Biochemist: The target is ribosome-binding factor A from Anaeromyxobacter: MSTHSRPARVAEEFRHGLADVIARGLKDPRVTGFITVTGAKMSPDLKEVTAYVSIHAEDAERERTLEGLKAASTFLQREVARSLRLRHTPHLRFVYDESVARGDRIERLLKEAREKDSHGES

The starting antibody Fv, numbered sequentially along each chain, is: VH: QVQLVQSGAEVKKPGASVKVSCKASGYISDDSAAHWVRQAPGQGLEWMGFILPSTDLIKYHQNFKDRVTMTRDTSISTAYMELSRLRSDDTAVYYCARTMDDDPQNLSFAYWGQGTTVTVSS VL: DIVMSQSPSSLSASVGDRVTITCKSSQSLLYFIINEYALAWYQQKPGKSPKLLIYWASYRESGVPDRFSGSGSGTDFTLTISSLQPEDFATYYCQQYDSGFTFGQGTKLEIK

Predicted starting complex, target first:
């Protein structure tokens, strides 16, 4: 099926709007890590949105940044809904996306393996 | 009703250190940053830095970076500021201040301690 | 550091007067996500700690009388007291919280 449902289209618009707002900077000092909004899922009635995020930072900074994002949920849902001119502001919750961190580790290991192969066994 | 109660006045000699405490009575979130601001006699307000009690996140103003240490003890709702290698121009009233705990983007100082007079004289 | 400049440094006024204090920042204080300016005003009476009056340039803190109002945009901000009362004689400070935390030098409001 090549066409997206309305919840899927709104979720993608929400993901992009959320990424833009976050990139411009929250003032909460907990938010210091580099944040990627990797996806979003919208309920069929458009009242609930789950945003998937990955944070490129060391463990303590990552946890602190995630707490700051969660504390900003009400602020962020309002501002993104306003920018998208949504009739109803969906309730926003955040879920940490572990897949980006796993992918980075796998790619690093593959790069190390390729470098060993290219040097040969001198 | 939140009140910030600071430790009492201190008289110090040049080269000594001073540690000022700031205890919150009533409820204030550990996500509200604890700021320190000083005021020399007849002068304006000078921001020194903050500590965020929930994460031990610390930021110091460059002018104090090598002489100030901010700590906290969340079990007794108390923040501390220690200034070392005191000089006569460190004579000032030292205030603690806290941000609002229900709006993380609003970094204005909603709550202030009564101030602690530190006098540095030989 | 963002520099904050207040004017006047002091002024004398009578009870009932309308008073205006200005504050200029060295760069825009716009927090464009909400289109508000990261600027606060404080009142400090002799021997007392500062008290928050205004945040986001124009929002009055709870318990602050409505004769106090803030306005401005970009780099230019104003605190207005519409009808001065005896308890309003104090020193007033503006403060930016857009990048770091910087106070203006203060404006002392004295009784004429």
């Amino acid at each position: 099926m090549s066409t997206h449902s309305r919840p899927a289209r709104v979720a993608e618009e929400f993901r992009h709007g959320l990424a833009d707002v976050i990139a411009r900077g929250l003032k909460d000092p907990r938010v210091t890590g580099f944040i990627t909004v990797t996806g979003a899922k919208m309920s069929p009635d458009l009242k609930e949105v789950t945003a998937y995020v990955s944070i490129h930072a060391e463990d303590a900074e990552r946890e602190r940044t995630l707490e700051g994002l969660k504390a900003a949920s009400t602020f962020l849902q309002r501002e993104v809904a306003r920018s998208l001119r949504l009739r109803h502001t969906p309730h926003l919750r955040f879920v940490y996306d572990e897949s980006v961190a796993r992918g980075d580790r796998i790619e690093r290991l593959l790069k190390e393996a390729r470098e060993k192969d290219s040097h040969g066994e001198s | 009703q939140v009140q910030l109660v600071q430790s009492g006045a201190e008289v110090k000699k040049p080269g000594a250190s001073v540690k000022v405490s700031c205890k919150a009575s009533g409820y204030i979130s550990d996500d509200s940053a604890a700021h320190w601001v000083r005021q020399a006699p007849g002068q304006g307000l000078e921001w020194m830095g903050f500590i965020l009690p929930s994460t031990d996140l610390i930021k110091y103003h460059q002018n104090f970076k090598d002489r100030v240490t901010m700590t906290r003890d969340t079990s007794i709702s108390t923040a501390y500021m220690e200034l070392s290698r005191l000089r006569s121009d460190d004579t000032a009233v030292y205030y603690c201040a806290r941000t609002m705990d229900d709006d993380p983007q609003n970094l204005s100082f909603a709550y202030w301690g009564q101030g602690t007079t530190v006098t540095v004289s030989s | 550091d963002i520099v904050m400049s207040q004017s006047p440094s002091s002024l004398s006024a009578s009870v009932g007067d309308r008073v205006t204090i200005t504050c200029k920042s060295s760069q825009s204080l716009l927090y464009f996500i909400i289109n508000e300016y990261a600027l606060a005003w404080y009142q400090q009476k002799p021997g007392k700690s500062p008290k928050l009056l205004i945040y986001w340039a124009s929002y009055r803190e709870s318990g602050v009388p409505d004769r106090f109002s803030g306005s401005g945009s970009g780099t230019d901000f104003t605190l207005t007291i519409s009808s001065l009362q005896p308890e309003d004689f104090a020193t007033y400070y503006c403060q930016q919280y857009d990048s770091g935390f910087t106070f203006g030098q203060g404006t002392k409001l004295e009784i004429k």

Structural biologist: Every structure and effect we discuss rests on a computed prediction of the interface, not on measurement.

Biochemist: What do heavy T55->I and L57->F do together in CDR-H2?

Structural biologist: Predicted binding is sharply reduced, so the start remains our reference. Both original residues lie against the target's helical R64, and the leucine also meets target P29. The candidate cannot be placed reliably. Added bulk may be responsible, but neither substitution is isolated.

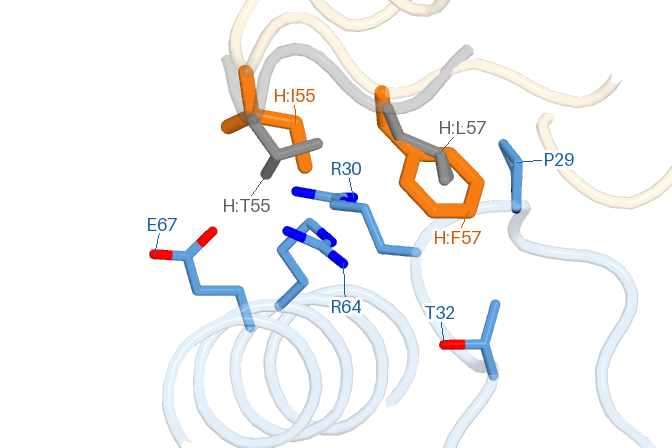
Heavy T55->I and L57->F near target P29, R30, T32, R64 and E67, with old side chains gray, new ones orange and target residues blue. These views use one predicted model apiece and draw its polar contacts as dashes; some don't hold up in repeat predictions, and the text doesn't count them.

Biochemist: How about light Y31->M in CDR-L1 with light W56->E in CDR-L2?

Structural biologist: The pair is expected to reduce affinity greatly. Both original rings contact target K27, while the tyrosine also touches target F75 and hydrogen-bonds to the target's G25 backbone. No dependable arrangement emerges without them, suggesting that at least one ring matters.

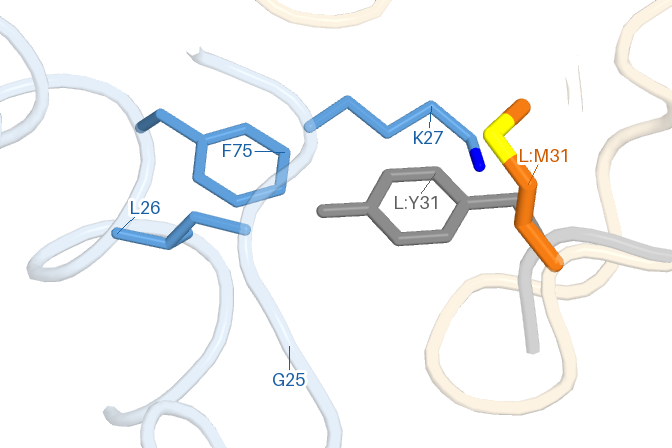
Light Y31->M, overlaid on the reference pose, with target G25, L26, K27 and F75.

Biochemist: And light S99->N in CDR-L3?

Structural biologist: Predicted binding is reduced. The serine has no consistent target contact and the candidate's placement is uncertain, so the contacts offer no explanation.

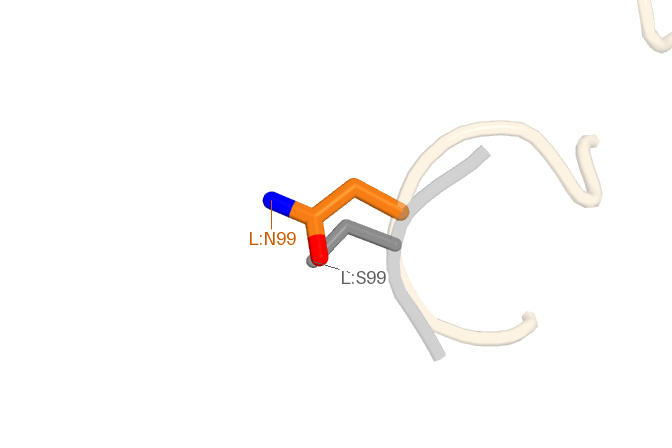
Light S99->N, with no target residue close enough to draw.

Biochemist: What happens with heavy L52->V in CDR-H2?

Structural biologist: Predicted binding is improved, and this candidate becomes the reference. Leucine and valine both rest against R30 in the target's loop. The shorter, beta-branched side chain may fit more comfortably, though no new contact accounts for the gain.

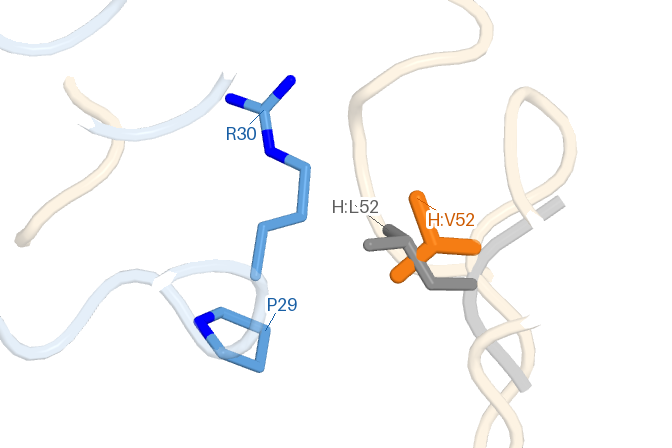
Heavy L52->V beside target P29 and R30.

Biochemist: In the same CDR, what about heavy F50->Y?

Structural biologist: That is expected to reduce affinity. Either ring meets target P29, but with tyrosine, heavy V52 loses target R30 and heavy L57 loses target R64. Accommodating the hydroxyl may shift these neighbours.

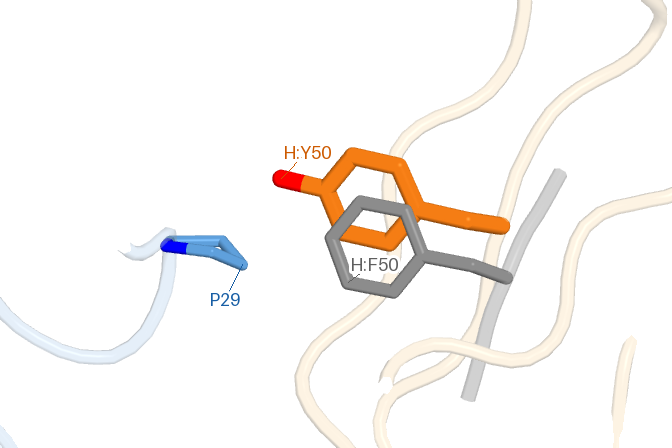
Heavy F50->Y beside target P29.

Biochemist: And heavy F50->L?

Structural biologist: Predicted binding falls steeply, and the complex has no trustworthy geometry. Taken with the tyrosine result, this suggests that target P29 is best matched by a flat, nonpolar ring. Phenylalanine stays.

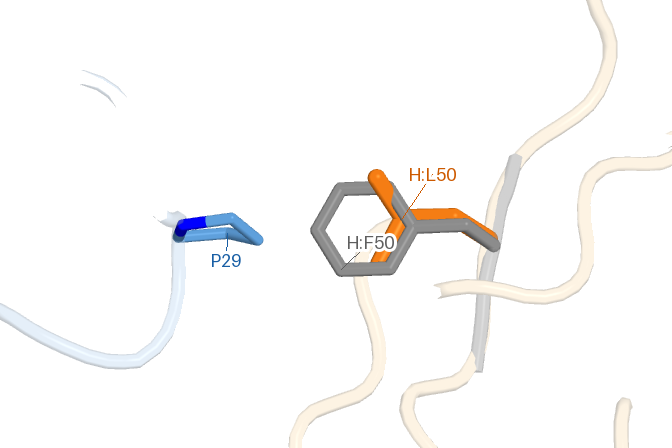
Heavy F50->L, overlaid on the reference pose, with target P29.

Biochemist: What comes of heavy P104->N in CDR-H3 plus light F32->R in CDR-L1?

Structural biologist: Together they are expected to enhance affinity, and both enter the reference. Proline simply rests on target D28. Asparagine keeps that contact and adds hydrogen bonding, including a backbone-to-backbone link; unlike proline, it has amide hydrogens to donate. The light-chain arginine settles against target R24, which phenylalanine only grazes in the preceding reference.

Elsewhere, heavy D103, heavy Q105 and light I33 gain packing against target F75, K27 and L26, respectively. Heavy Q105 and light Y31 lose their hydrogen bonds to the target backbone at D28 and G25, and light W56 leaves target K27. Neither substitution can take the credit alone.

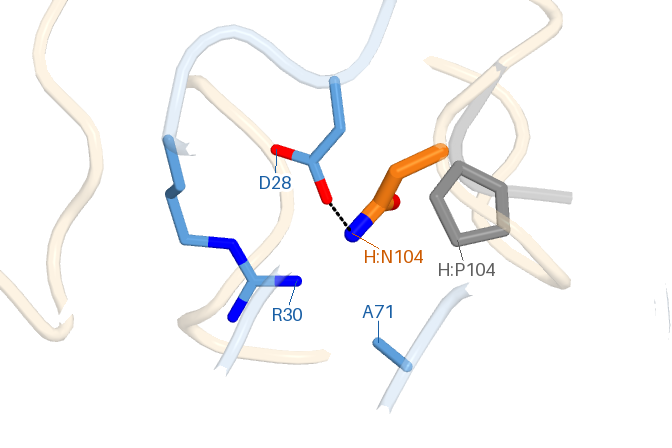
Heavy P104->N with target D28, R30 and A71.

Biochemist: How does heavy D102->I in CDR-H3 fare?

Structural biologist: Predicted binding is essentially unchanged, so the reference keeps aspartate. Either residue only brushes target A71, which may be why trading a charge for a hydrophobic group matters little.

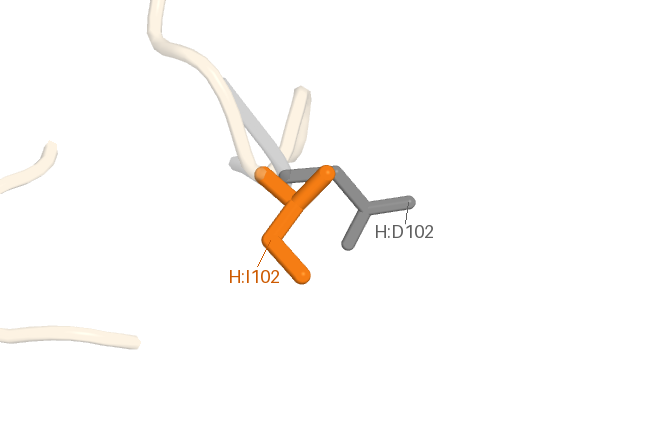
Heavy D102->I, with no target residue near enough to draw.

Biochemist: What about light I34->T in CDR-L1?

Structural biologist: Predicted binding is improved, and threonine joins the reference. It keeps isoleucine's contacts with the target's helical F75 and E79, while light W56 regains target K27. A smaller, partly polar side chain plausibly suits a spot between a ring and a carboxylate.

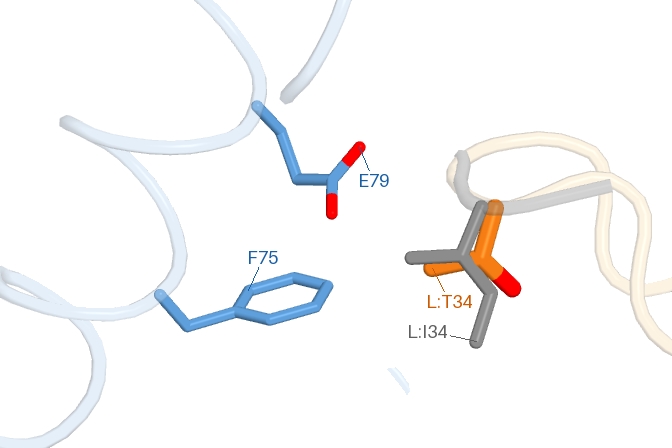
Light I34->T beside target F75 and E79.

Biochemist: Suppose heavy T55->E in CDR-H2 comes with heavy L107->E in CDR-H3?

Structural biologist: The combination is expected to reduce affinity. Heavy position 55 still touches target R30 and R64, and heavy 107 still touches target K27, but neither glutamate forms a salt bridge. The light Y97 backbone gains a hydrogen bond to target K27, while heavy N104 loses its backbone link to target D28. Partly burying unpaired charges may be costly, though the two effects cannot be separated.

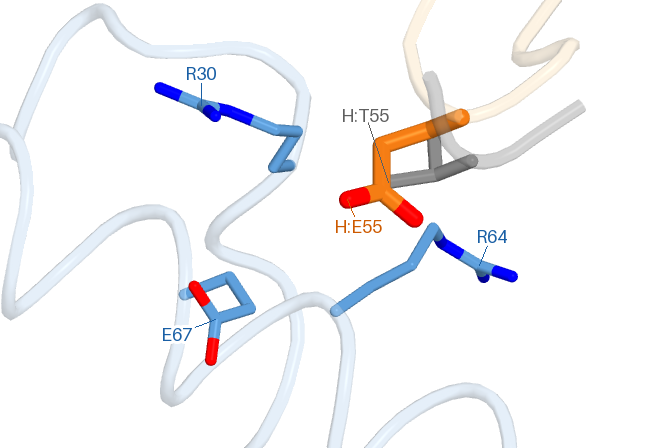
Heavy T55->E with target R30, R64 and E67.

Biochemist: And heavy L107->Y by itself?

Structural biologist: Predicted binding is greatly reduced. Leucine meets only target K27, whereas tyrosine also reaches target D28 and P29 and hydrogen-bonds to the D28 backbone. Meanwhile heavy N104 loses both its packing and its hydrogen bonds with that aspartate. The ring seems to displace a more valuable partner.

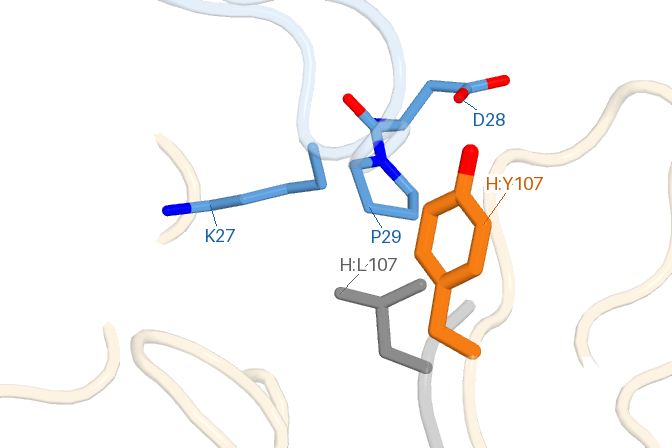
Heavy L107->Y with target K27, D28 and P29.

Biochemist: What follows from heavy L57->Y in CDR-H2 and heavy Q105->Y in CDR-H3?

Structural biologist: A large drop in predicted binding. In the reference, the leucine lies against target P29, R30 and R64, while the glutamine touches target L26 and F75 and hydrogen-bonds to the target's K27 backbone. Either ring might crowd its site, but the candidate yields no reliable structure to check.

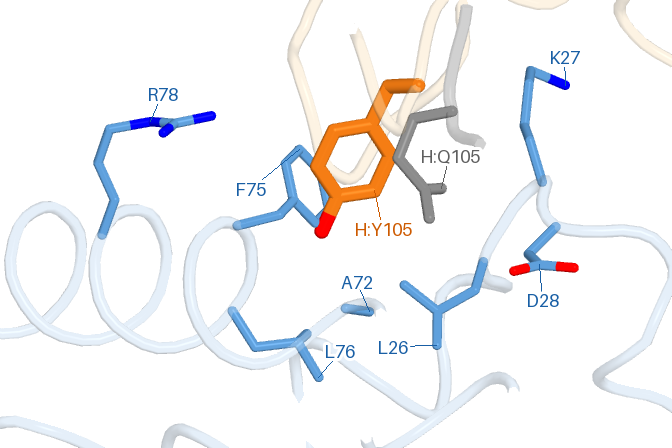
Heavy Q105->Y, overlaid on the reference pose, with target L26, K27, D28, A72, F75, L76 and R78.

Biochemist: What does light Y31->R do?

Structural biologist: It is expected to reduce affinity severely, and the binding mode becomes uncertain. Tyrosine sits against target K27 and F75. Arginine, like the earlier methionine, lacks the aromatic face that probably suits this spot, and it could also repel the lysine.

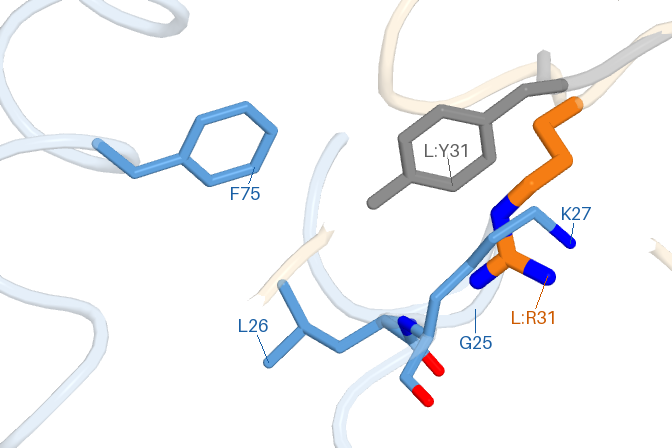
Light Y31->R, overlaid on the reference pose, with target G25, L26, K27 and F75.

Biochemist: And heavy D31->S in CDR-H1?

Structural biologist: Predicted binding stays about the same, and the reference stands. Serine gives up the salt bridge to target R30 and hardly reaches that residue. Heavy N104, however, gains contact with target A71 and A72 and a hydrogen bond to the target's G68 backbone. These may compensate, or the salt bridge may contribute little.

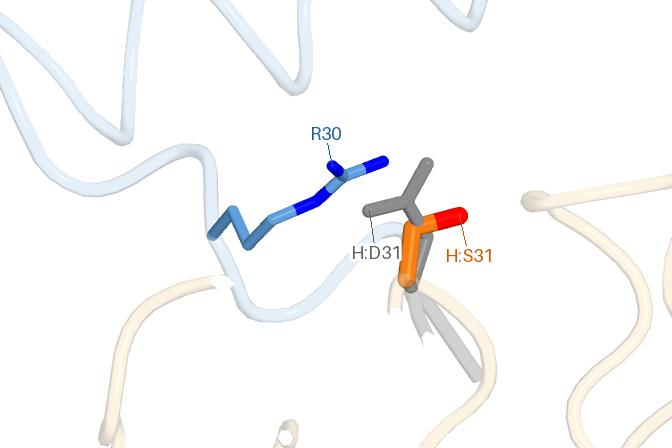
Heavy D31->S beside target R30.

Biochemist: How does heavy L107->F compare with the reference?

Structural biologist: Predicted binding is strongly reduced. Phenylalanine keeps target K27 and adds target D28, but heavy N104 loses its backbone bond to that aspartate and light W56 loses the lysine. Glutamate, tyrosine and phenylalanine here all accompany loss of that backbone bond, so leucine may best preserve the local geometry.

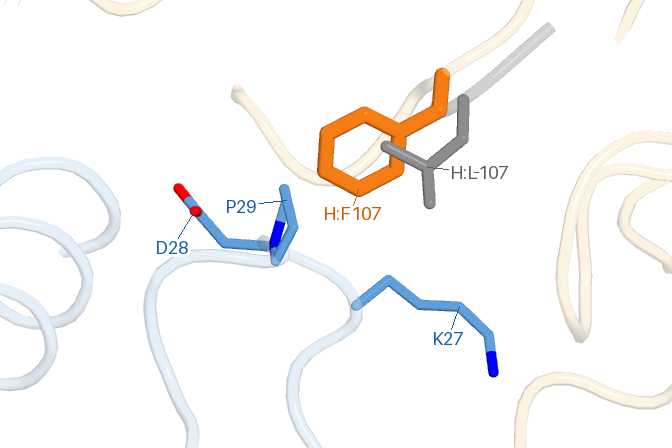
Heavy L107->F with target K27, D28 and P29.

Biochemist: What about light I33->V in CDR-L1?

Structural biologist: This substitution is expected to reduce affinity. Isoleucine nestles among target V21, R24, L26, F75 and E79, and valine keeps all but L26. Hydrogen bonds appear from light Y31 to the target's G25 backbone and between the light R32 backbone and target R24, but apparently do not repay the lost hydrophobic reach.

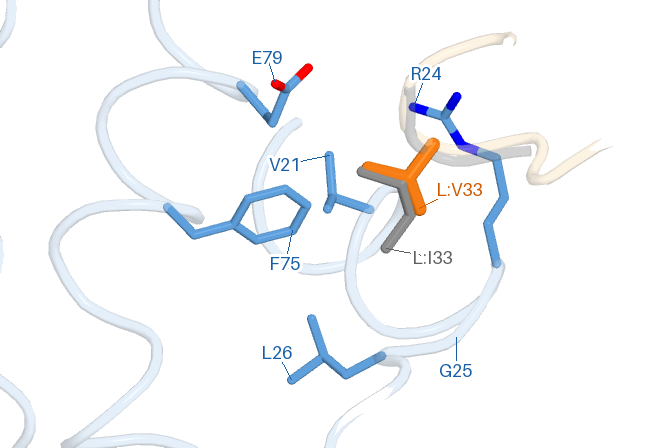
Light I33->V among target V21, R24, G25, L26, F75 and E79.

Biochemist: And light I33->Q?

Structural biologist: Predicted binding is reduced by a wide margin. Glutamine still touches target V21 and R24 and hydrogen-bonds to the target backbone at R24 and G25, but abandons L26, F75 and E79. Heavy N104 picks up target G68, A71 and A72 without rescuing the candidate. As with valine, the likely cost is a poorly filled hydrophobic site.

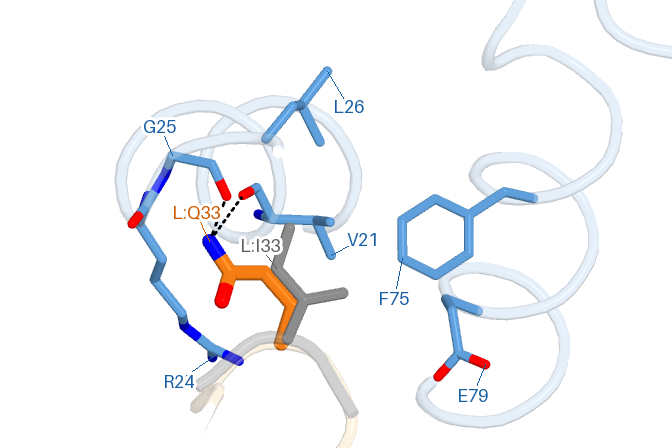
Light I33->Q among target V21, R24, G25, L26, F75 and E79.

Biochemist: Which candidate ranks highest overall?

Structural biologist: The one carrying heavy L52->V and P104->N with light F32->R and I34->T. Its predicted binding is greatly improved over the start, and its interface is modelled with confidence: VH: QVQLVQSGAEVKKPGASVKVSCKASGYISDDSAAHWVRQAPGQGLEWMGFIVPSTDLIKYHQNFKDRVTMTRDTSISTAYMELSRLRSDDTAVYYCARTMDDDNQNLSFAYWGQGTTVTVSS VL: DIVMSQSPSSLSASVGDRVTITCKSSQSLLYRITNEYALAWYQQKPGKSPKLLIYWASYRESGVPDRFSGSGSGTDFTLTISSLQPEDFATYYCQQYDSGFTFGQGTKLEIK

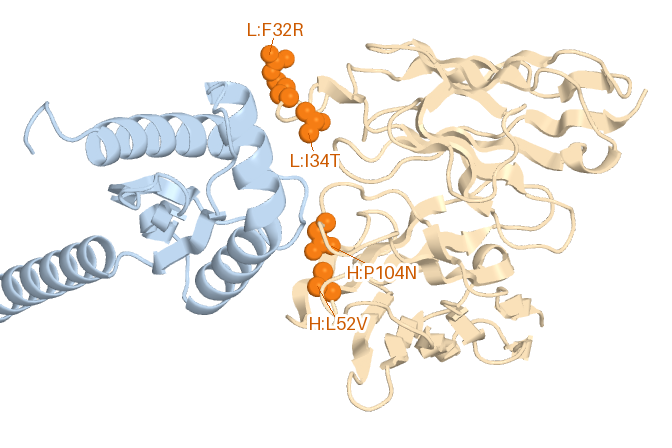
The whole final complex, with the target pale blue, the binder pale orange and side chains that differ from the start as orange spheres.

Biochemist: So what does this target want from a binder?

Structural biologist: The predictions favor a close fit around the target's G25 to R30 loop and the adjoining helical surface. At target K27, that means aromatic light Y31 and W56, a salt bridge from light D98 and aliphatic heavy L107, with heavy Q105 bonding to the backbone. Target P29 is best served by phenylalanine at heavy 50, and target R30 by compact heavy V52, alongside heavy T55 and L57, which also reach target R64.

Near target F75, the predictions favor a hydrophobic isoleucine at light 33 and a small, polar threonine at light 34. Hydrogen-bonding heavy N104 at target D28 and light R32 at target R24 are supported only as a pair. Heavy 31 and 102 each tolerate the substitution examined.

The predictions argue against rings at heavy 107, a shorter or polar residue at light 33, losing the ring at light 31 or heavy 50, and adding acids merely because basic target residues are near. A new contact is expected to help only when it outweighs those it disturbs.